# Designing a nanobody against a bacterial MoaF-like domain

The site on this bacterial MoaF-like domain-containing protein posed a mixed chemical problem. Its strands presented leucines and phenylalanines, while its loops placed prolines and alanines among acidic and amide side chains. A binder had to cover nonpolar surface without leaving the neighbouring polar groups cut off from water and unpaired.

Target sequence: MAQSNYPAIGHIYEARFGDLAYHLDFKADGKTMEFTSIGNAAPVAEPVVTVEYTAKEVASGVFMVYWKEPDGSTVVHVEDFNQNKVFTNITLPNHDFLNLEGSFNLVR

Starting nanobody: EVQLVESGGGLVQPGRSLTLSCAASGFTFRMLATGWYRQAPGKQRELVAAIGVKTIRYADSVKGRFTISRDNAKNSIYLQMNSLRPEDTALYYCAALSLSTVKTYWGQGTQVTVSS

In silico complex, binder last:
């Protein structure tokens, strides 16, 4: 499924929520994204995880982006490209429920 | 505020083992991720081992010799260090990423010295 108007396609973005941060590499196919934890935001240095995502524009420059991860986690982002902000909802396999707000900035 | 307190460091001969412990002090918190870091004099702090939300990782230099574990009931993090080498000499720090504050907390460190 190609989301041709989603601005992140073909780019790497940094999503940062306090000390929790990731590079999200949105592949040119508009379908797959690879992410990894970044920095010395101990203690999280994780290998690259590949997911298939869906992005839907919900307002001008604002996207709801969601996926399932191999471990059974689910993630929903609301990404505001006008303000470079992201809101994340993460449900972990043990049902821990994370709701965080952070920055969302182009890396390359 | 979470405080992490390391223990178990010391002077040991090469080839021996040590177990480092790290306990939360002051109150109970939930850890999203946890790890051990070390810093030798004049060097940058480096990751030794981490339990992330999804994966366990080790520095290449310690794979097969060190094992990280945690006991959520005791709010404790452990590092089993086997087959110690002089190059493992460093100040070892535990760290934990709090689920509730999304901030990383660091212990004060425990010294491990591996020497004849």
């Amino acid at each position: 499924m190609a989301q041709s108007n989603y601005p992140a396609i073909g780019h790497i973005y940094e999503a940062r929520f306090g000390d929790l941060a990731y590079h999200l590499d949105f592949k040119a196919d508009g379908k797959t994204m690879e992410f990894t934890s970044i920095g010395n935001a101990a203690p999280v240095a994780e290998p690259v995880v590949t997911v298939e995502y869906t992005a839907k524009e919900v307002a001008s420059g604002v996207f709801m982006v969601y996926w399932k991860e191999p471990d059974g986690s689910t993630v929903v982002h609301v990404e505001d490209f006008n303000q470079n902000k992201v809101f994340t909802n993460i449900t972990l396999p043990n049902h821990d429920f994370l709701n965080l707000e952070g920055s969302f900035n182009l890396v390359r | 505020e979470v405080q992490l307190v390391e223990s178990g460091g010391g002077l040991v001969q090469p080839g021996r083992s040590l177990t480092l412990s790290c306990a939360a002090s002051g109150f109970t918190f939930r850890m999203l991720a946890t790890g051990w870091y070390r810093q030798a004099p004049g060097k940058q702090r480096e990751l030794v081992a981490a339990i992330g939300v999804k994966t366990i990782r080790y520095a290449d230099s310690v794979k097969g010799r060190f094992t990280i574990s945690r006991d959520n009931a005791k709010n404790s993090i452990y590092l089993q260090m086997n087959s110690l080498r002089p190059e493992d000499t460093a100040l070892y720090y535990c760290a934990a990423l709090s689920l509730s504050t999304v901030k990383t907390y660091w212990g004060q460190g425990t010294q491990v010295t591996v020497s004849s």

All structures and binding outcomes described here came from a structure prediction model, and none was measured experimentally. Residues are numbered sequentially along each chain, not by an antibody scheme. Target residues are always identified as such, and all others belong to the nanobody, whose binding loops are CDR1, CDR2 and CDR3. Each step was made on the best design so far and compared with it.

## 1. K54D + R57K

With K54D + R57K in CDR2, predicted binding was greatly reduced. K54 had lain against target E46 and formed salt bridges with target E69 and D71, while R57 had hydrogen-bonded to the backbone of target A45. The variant could not be placed reliably on the target. An aspartate among those acids probably met repulsion, although the loss of arginine may also have mattered. The starting design was kept.

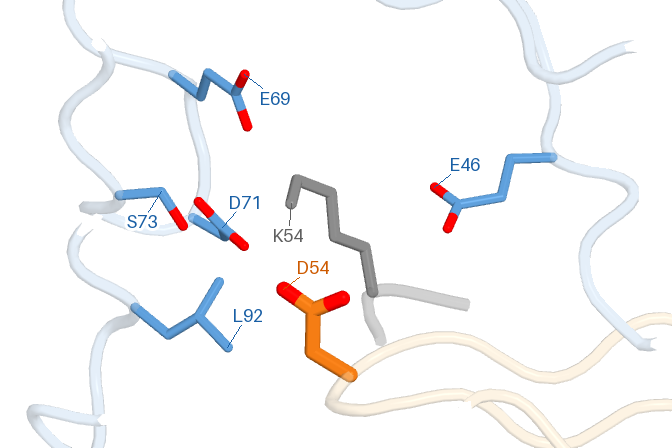
K54D near target E46, E69 and D71, with the variant laid onto the earlier pose (old side chain gray, new one orange, target residues blue). Only one of the repeated predictions is pictured each time, with dashes for its possible hydrogen bonds; the text counts only contacts that most of the models share.

## 2. G35E + V53G + K103N

G35E + V53G + K103N, one mutation in each CDR, sharply reduced predicted binding and was discarded. The original contacts were faint: G35 with target P43, V53 with target E46 and L92, and K103 with target D19. No dependable complex emerged. A bulky, charged glutamate beside the target's proline was one possible cause.

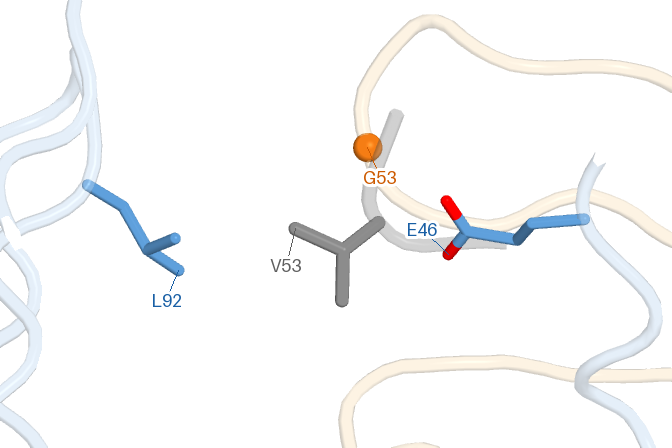
V53G beside target E46 and L92, with the variant laid onto the earlier pose.

## 3. M31I + T34M + S100D

With M31I + T34M + S100D, predicted binding was greatly improved. Neither position 31 in CDR1 nor position 100 in CDR3 held a steady target contact before or after, and M34 only grazed target P43, as T34 had.

The interface changed elsewhere. Framework Y37 settled against target N40 and hydrogen-bonded to its backbone, the backbone of R45 bonded to the same residue, and K54 lost its salt bridge with target E69. The mutations may have acted indirectly through loop shape, but none could be credited alone. All three were carried forward.

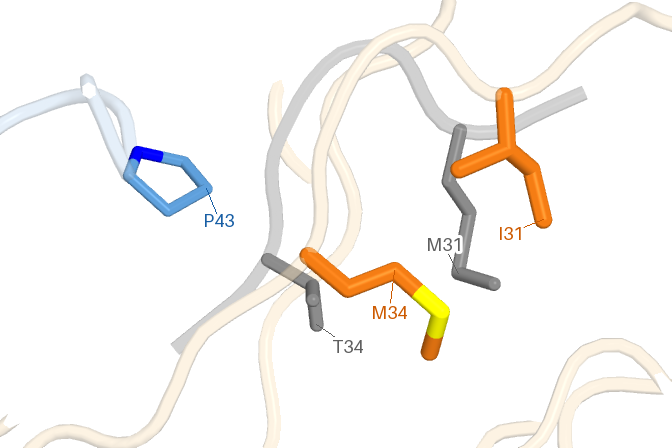
T34M and M31I, shown with target P43.

## 4. G52V + V102H

G52V + V102H reduced predicted binding by a wide margin and was dropped. G52 in CDR2 had only brushed target A45. V102 in CDR3 had nestled against target G18, L20 and L100, with a backbone-to-backbone hydrogen bond to target D19. The variant had no trustworthy binding geometry. The larger, more polar histidine probably suited that leucine-lined spot poorly, though its effect was not isolated.

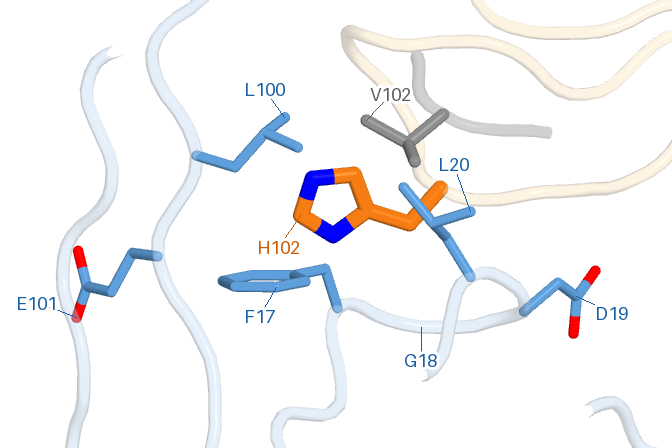
V102H among target G18, D19, L20 and L100.

## 5. T55R + V102G + K103V

After T55R + V102G + K103V, predicted binding was strongly reduced. T55 in CDR2 had rested on target A45 and E46 and hydrogen-bonded to the latter, whereas K103 had scarcely reached target D19. The model found no convincing arrangement. Glycine removed the nonpolar side chain at position 102, and arginine may have been too long for the threonine's place. None was retained.

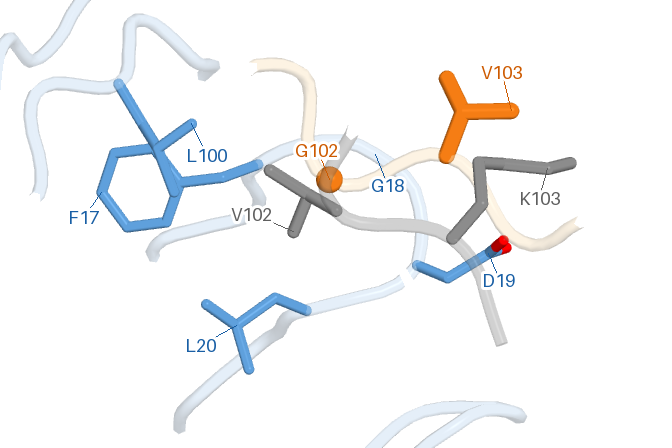
V102G and K103V near target D19, L20 and L100.

## 6. A33V + A50L + I56V

A33V + A50L + I56V left predicted binding greatly reduced and was set aside. A50 in CDR2 had touched target P43 and A45, but L50 kept only the proline. Positions 33 and 56 lost their faint contacts with that loop, and Y37 and R45 let go of target N40. Extra bulk at position 50 or 33 may have pushed the target loop away from the framework.

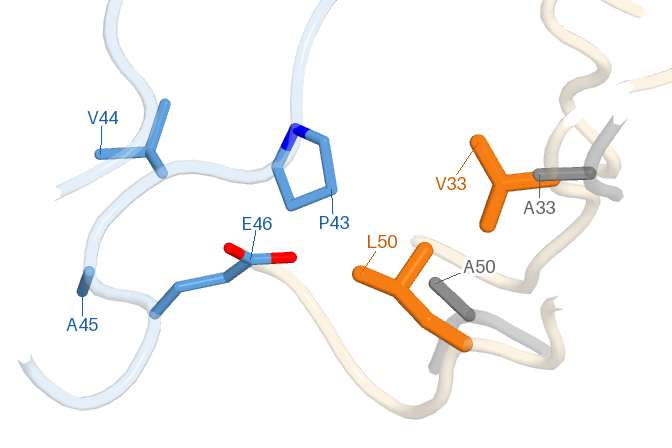
A50L and A33V beside target P43, V44 and A45.

## 7. L32Q + R57S + A95S

The variant L32Q + R57S + A95S showed much reduced predicted binding and was rejected. R57 had spanned target A45 and P47, while the short serine reached only the alanine. Q32 in CDR1 met target P43, but S95 in CDR3 had no steady contact. Despite some gains elsewhere, framework R45 and L47 lost target N40 and P43, respectively. A looser hold on this loop was a plausible explanation.

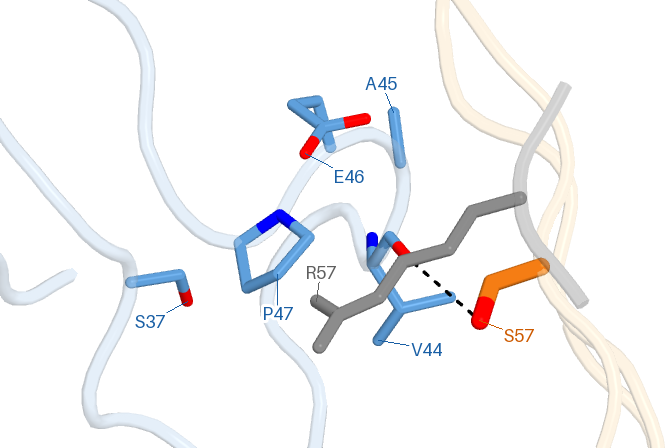
R57S with target V44, A45, E46 and P47.

## 8. T55K + T104Y

With T55K + T104Y, predicted binding was severely reduced. T104 in CDR3 had hydrogen-bonded to target D19 through both backbone and side chain, and also to the backbone of target A41. The variant's position on the target was uncertain. Tyrosine carries its hydroxyl much farther out than threonine and probably could not make the same bridge, while lysine may have disturbed the fit against target E46. Both threonines stayed.

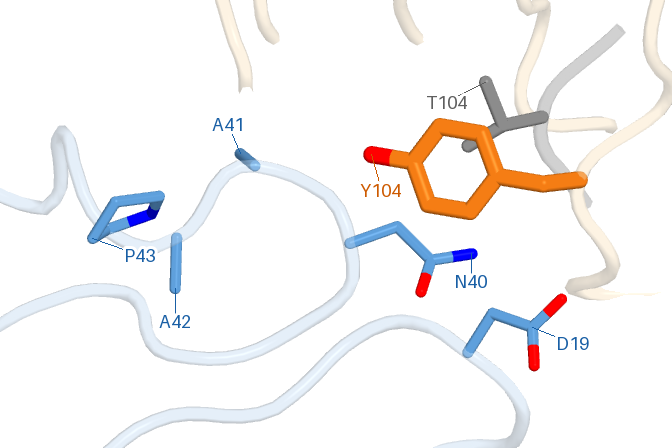
T104Y near target D19, N40 and A41.

## 9. I56F + R57I + K103Y

I56F + R57I + K103Y greatly reduced predicted binding and went no further. I56 and K103 had been marginal to the interface, whereas R57 had lain along target A45 and P47. No reliable complex was obtained. A branched isoleucine may have lacked the arginine's reach, but crowding by the new aromatic rings was also possible.

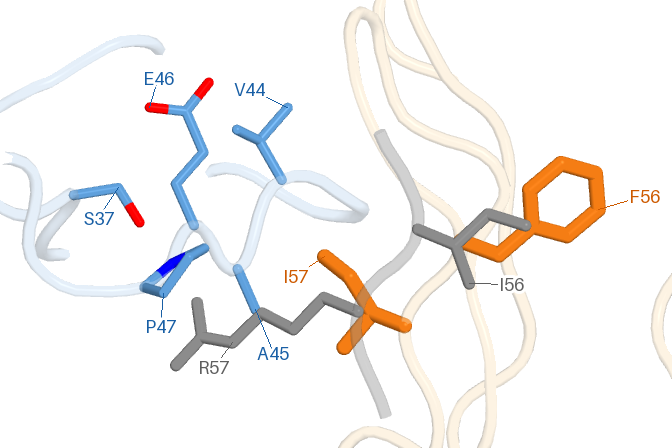
R57I and I56F beside target A45, E46 and P47.

## 10. R30D + V53D + V102G

After R30D + V53D + V102G, predicted binding was sharply reduced. In CDR1, the salt bridge from R30 to target D96 gave way to neighbouring like charges and a hydrogen bond with target N94. D53 lost the valine's contacts with target P93 and N94. G102 kept the backbone bond to target D19 but no longer covered target G18, L20 and L100.

The nanobody shifted, and its framework lost contacts with target N40 and P43. Removing the valines' nonpolar packing was a plausible cause, and the set was discarded.

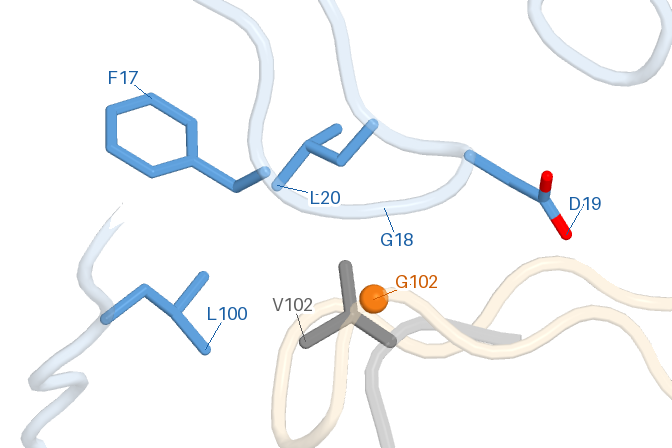
V102G among target G18, D19, L20 and L100.

## 11. A50R + V102K

A50R + V102K brought a large reduction in predicted binding, so neither was kept. A50 had fitted against target P43 and A45, and V102 against target G18, L20 and L100. The model could not settle on a placement. Both mutations put long, charged side chains at nonpolar sites, where crowding and the cost of shedding water probably counted against them.

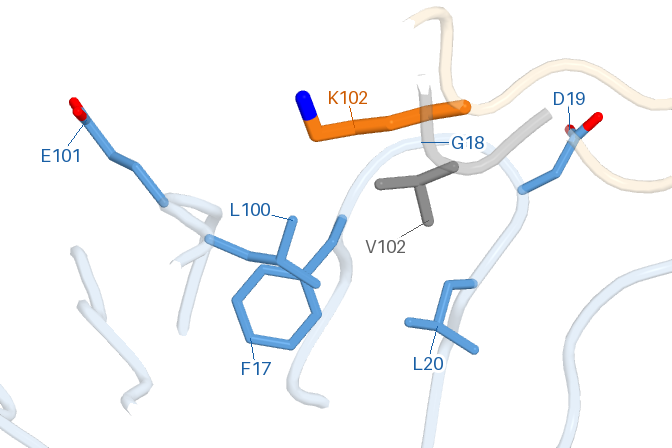
V102K with target F17, D19, L20 and L100.

## 12. V53D + K54D + K103V

With V53D + K54D + K103V, predicted binding was strongly reduced. V53 and K54 had both leaned on target P93, with V53 also reaching target N94, while K103 was peripheral. The variant gave no credible complex. Adjacent aspartates offered little nonpolar surface for the proline and may have been repelled by nearby target D71. The best design so far stood.

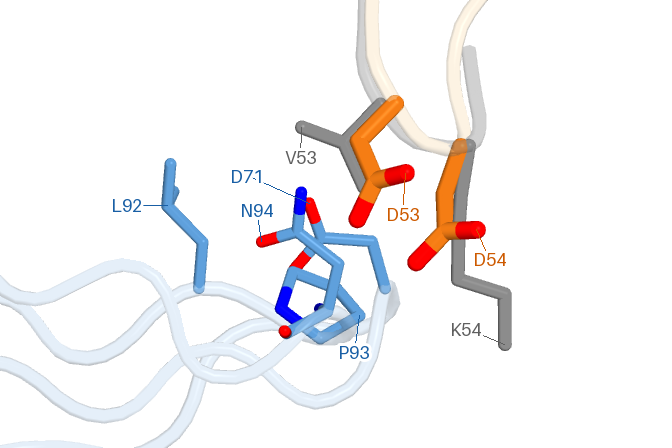
V53D and K54D near target D71, P93 and N94, with the variant laid onto the earlier pose.

## 13. K54R + R57V + L99K

K54R + R57V + L99K reduced predicted binding and was not adopted. R54 left target P93 for salt bridges with target E46 and E69, a hydrogen bond to target Y22 and contact with target F35. However, V57 did not reach target P47, K99 in CDR3 kept target L98 but lost target D96, and the framework released target N40. The losses apparently outweighed the arginine's new interactions.

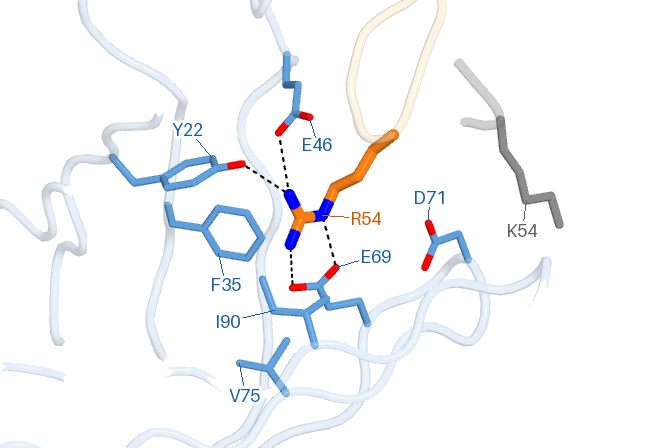
K54R with target Y22, F35, E46 and E69, the old binder laid onto the new pose.

## 14. V53F + V102S

For V53F + V102S, predicted binding was greatly reduced, and both valines were retained. The variant could not be positioned with confidence. Serine was probably too small and polar to replace V102 against target L20 and L100, and phenylalanine may have been too large beside target P93 and N94.

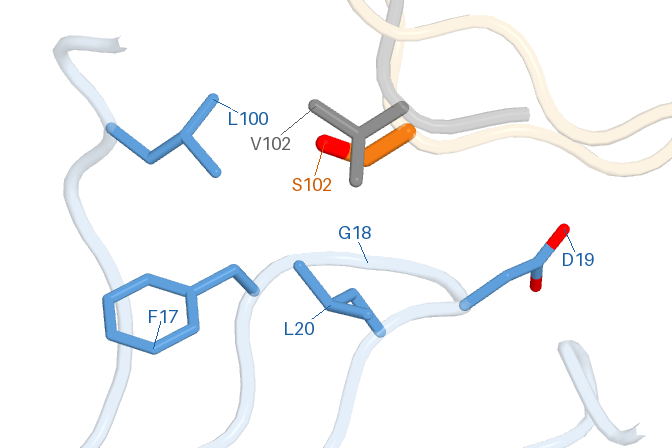
V102S among target G18, D19, L20 and L100.

## 15. R30D + A33P

R30D + A33P in CDR1 improved predicted binding. D30 gave up the salt bridge with target D96 and placed a like charge near it, while P33 only skimmed target P43, as alanine had. V102 gained contact with target F17, whereas T55, L97 and L99 lost target A45, P43 and D96, respectively.

These contacts did not readily explain the gain, though proline may have stiffened CDR1 in a useful shape. The salt bridge was evidently dispensable here, which pointed toward the valine mutations as the trouble in step 10. Both mutations joined the best design so far.

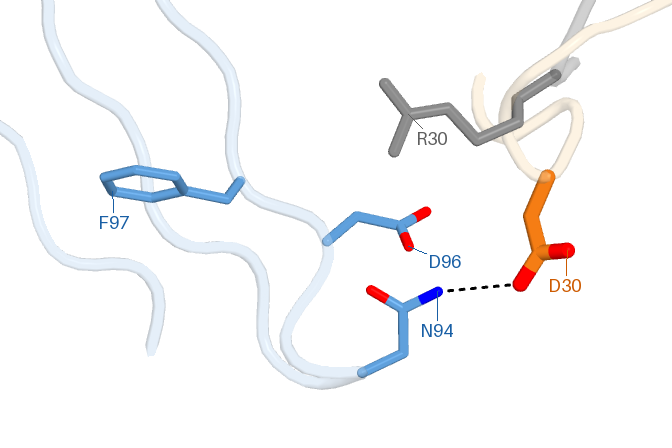
R30D beside target N94, D96 and F97.

## 16. G52Q + I56T

With G52Q + I56T in CDR2, predicted binding was essentially unchanged. Both positions touched target A45 only lightly, before and after. T55 regained that alanine, while V53 and K54 slipped off target P93. The pair was not carried forward, but its tolerance showed that position 52 did not require glycine, making V102H the likelier cause in step 4.

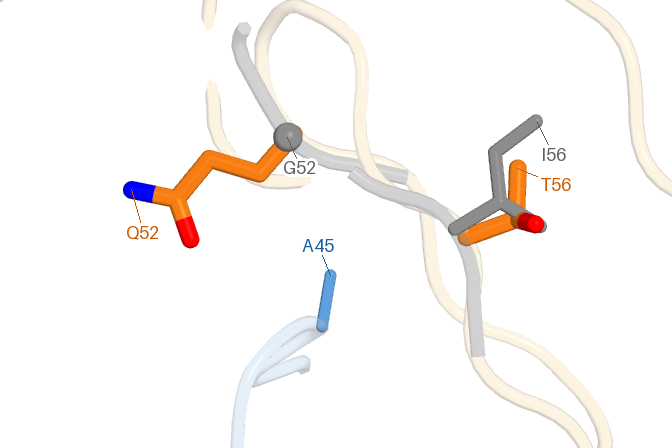
G52Q and I56T next to target A45.

## 17. F29Q + L32D

F29Q + L32D in CDR1 reduced predicted binding steeply and was dropped. F29 had rested on target D96 and L98, and glutamine held neither. Position 32 had no steady contact in either form. K54 exchanged target P93 for salt bridges with target E69 and D71, but the framework's hydrogen bonds to target N40 disappeared. Losing the aromatic ring probably hurt, and D32 may have altered the loop.

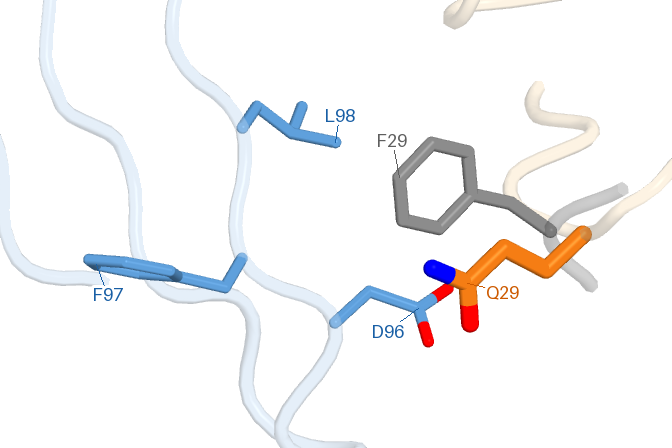
F29Q with target D96, F97 and L98.

## 18. T55S + R57K + A95V

After T55S + R57K + A95V, predicted binding was greatly reduced. K57 touched target A45 and E46 but lacked the arginine's backbone partner, target V44, and its contact with target P47. Position 55 moved from target E46 to target A45, and V95 made no steady contact. R45, L47 and V53 lost target N40, P43 and P93, respectively. Conserving chemical character seemed insufficient where shape and hydrogen-bond geometry mattered, and the set was rejected.

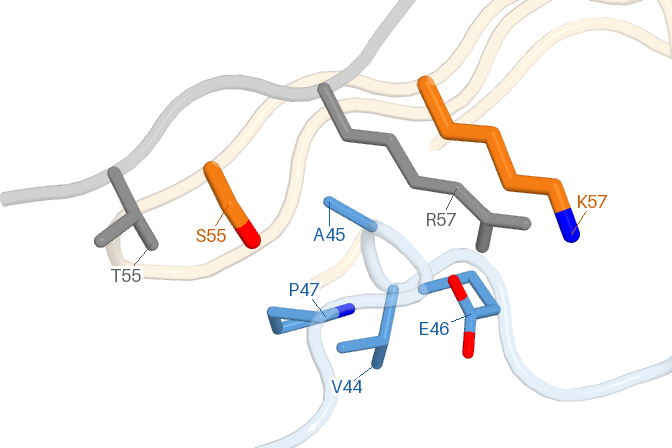
R57K and T55S along target V44, A45, E46 and P47.

## 19. L32I + R57A + L97S

L32I + R57A + L97S severely reduced predicted binding and was not kept. L32 had no steady contact to lose, but R57 had held target V44, A45 and P47, and L97 in CDR3 had covered target L20 and A42. No dependable arrangement remained. Shortening either of those side chains could have accounted for the result.

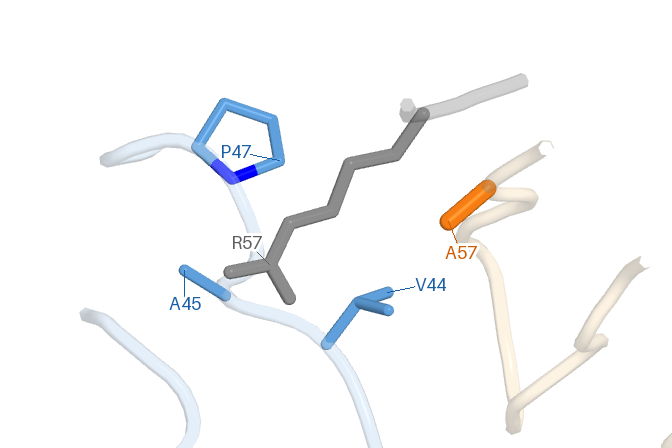
R57A near target V44, A45 and P47.

## The resulting design

The overall best design came from step 15 and carried R30D + M31I + A33P + T34M + S100D. Its predicted binding was greatly improved over the start, and its interface was modelled with moderate confidence.

Final nanobody: EVQLVESGGGLVQPGRSLTLSCAASGFTFDILPMGWYRQAPGKQRELVAAIGVKTIRYADSVKGRFTISRDNAKNSIYLQMNSLRPEDTALYYCAALSLDTVKTYWGQGTQVTVSS

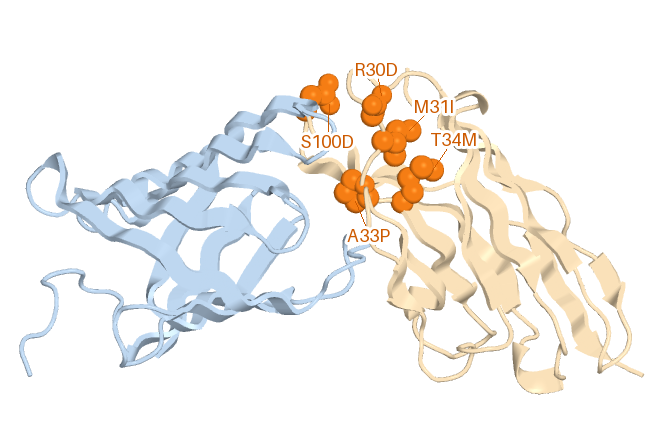
The whole final complex, with the target pale blue, the nanobody pale orange and side chains that differ from the start as orange spheres.

## What this target wants from a binder

Because mutations always came in groups, preferences at single positions remained inferences. In CDR3, the predictions favored a compact nonpolar V102 against target F17, G18, L20 and L100, supported by the leucines L97 and L99. They also favored the short hydroxyl side chain of T104, which linked target D19 and A41.

Along the target loop from N40 to P47, the favored arrangement had a small A50, a threonine at 55 and a long, hydrogen-bonding R57. Framework Y37, R45 and L47 held target N40 and P43, and the bond from R45 was repeatedly lost when predicted binding fell. Elsewhere, the predictions favored an aromatic F29 on target D96 and L98, and a modest nonpolar V53 beside K54 at target P93.

They disfavored every set that replaced V102 or R57, enlarged A50, or put an acid at 53 or 54, and added salt bridges did not rescue variants that lost other contacts. The predicted gains came from mutation sets at the margins of the interface, mostly in CDR1, that left the central side chains in place.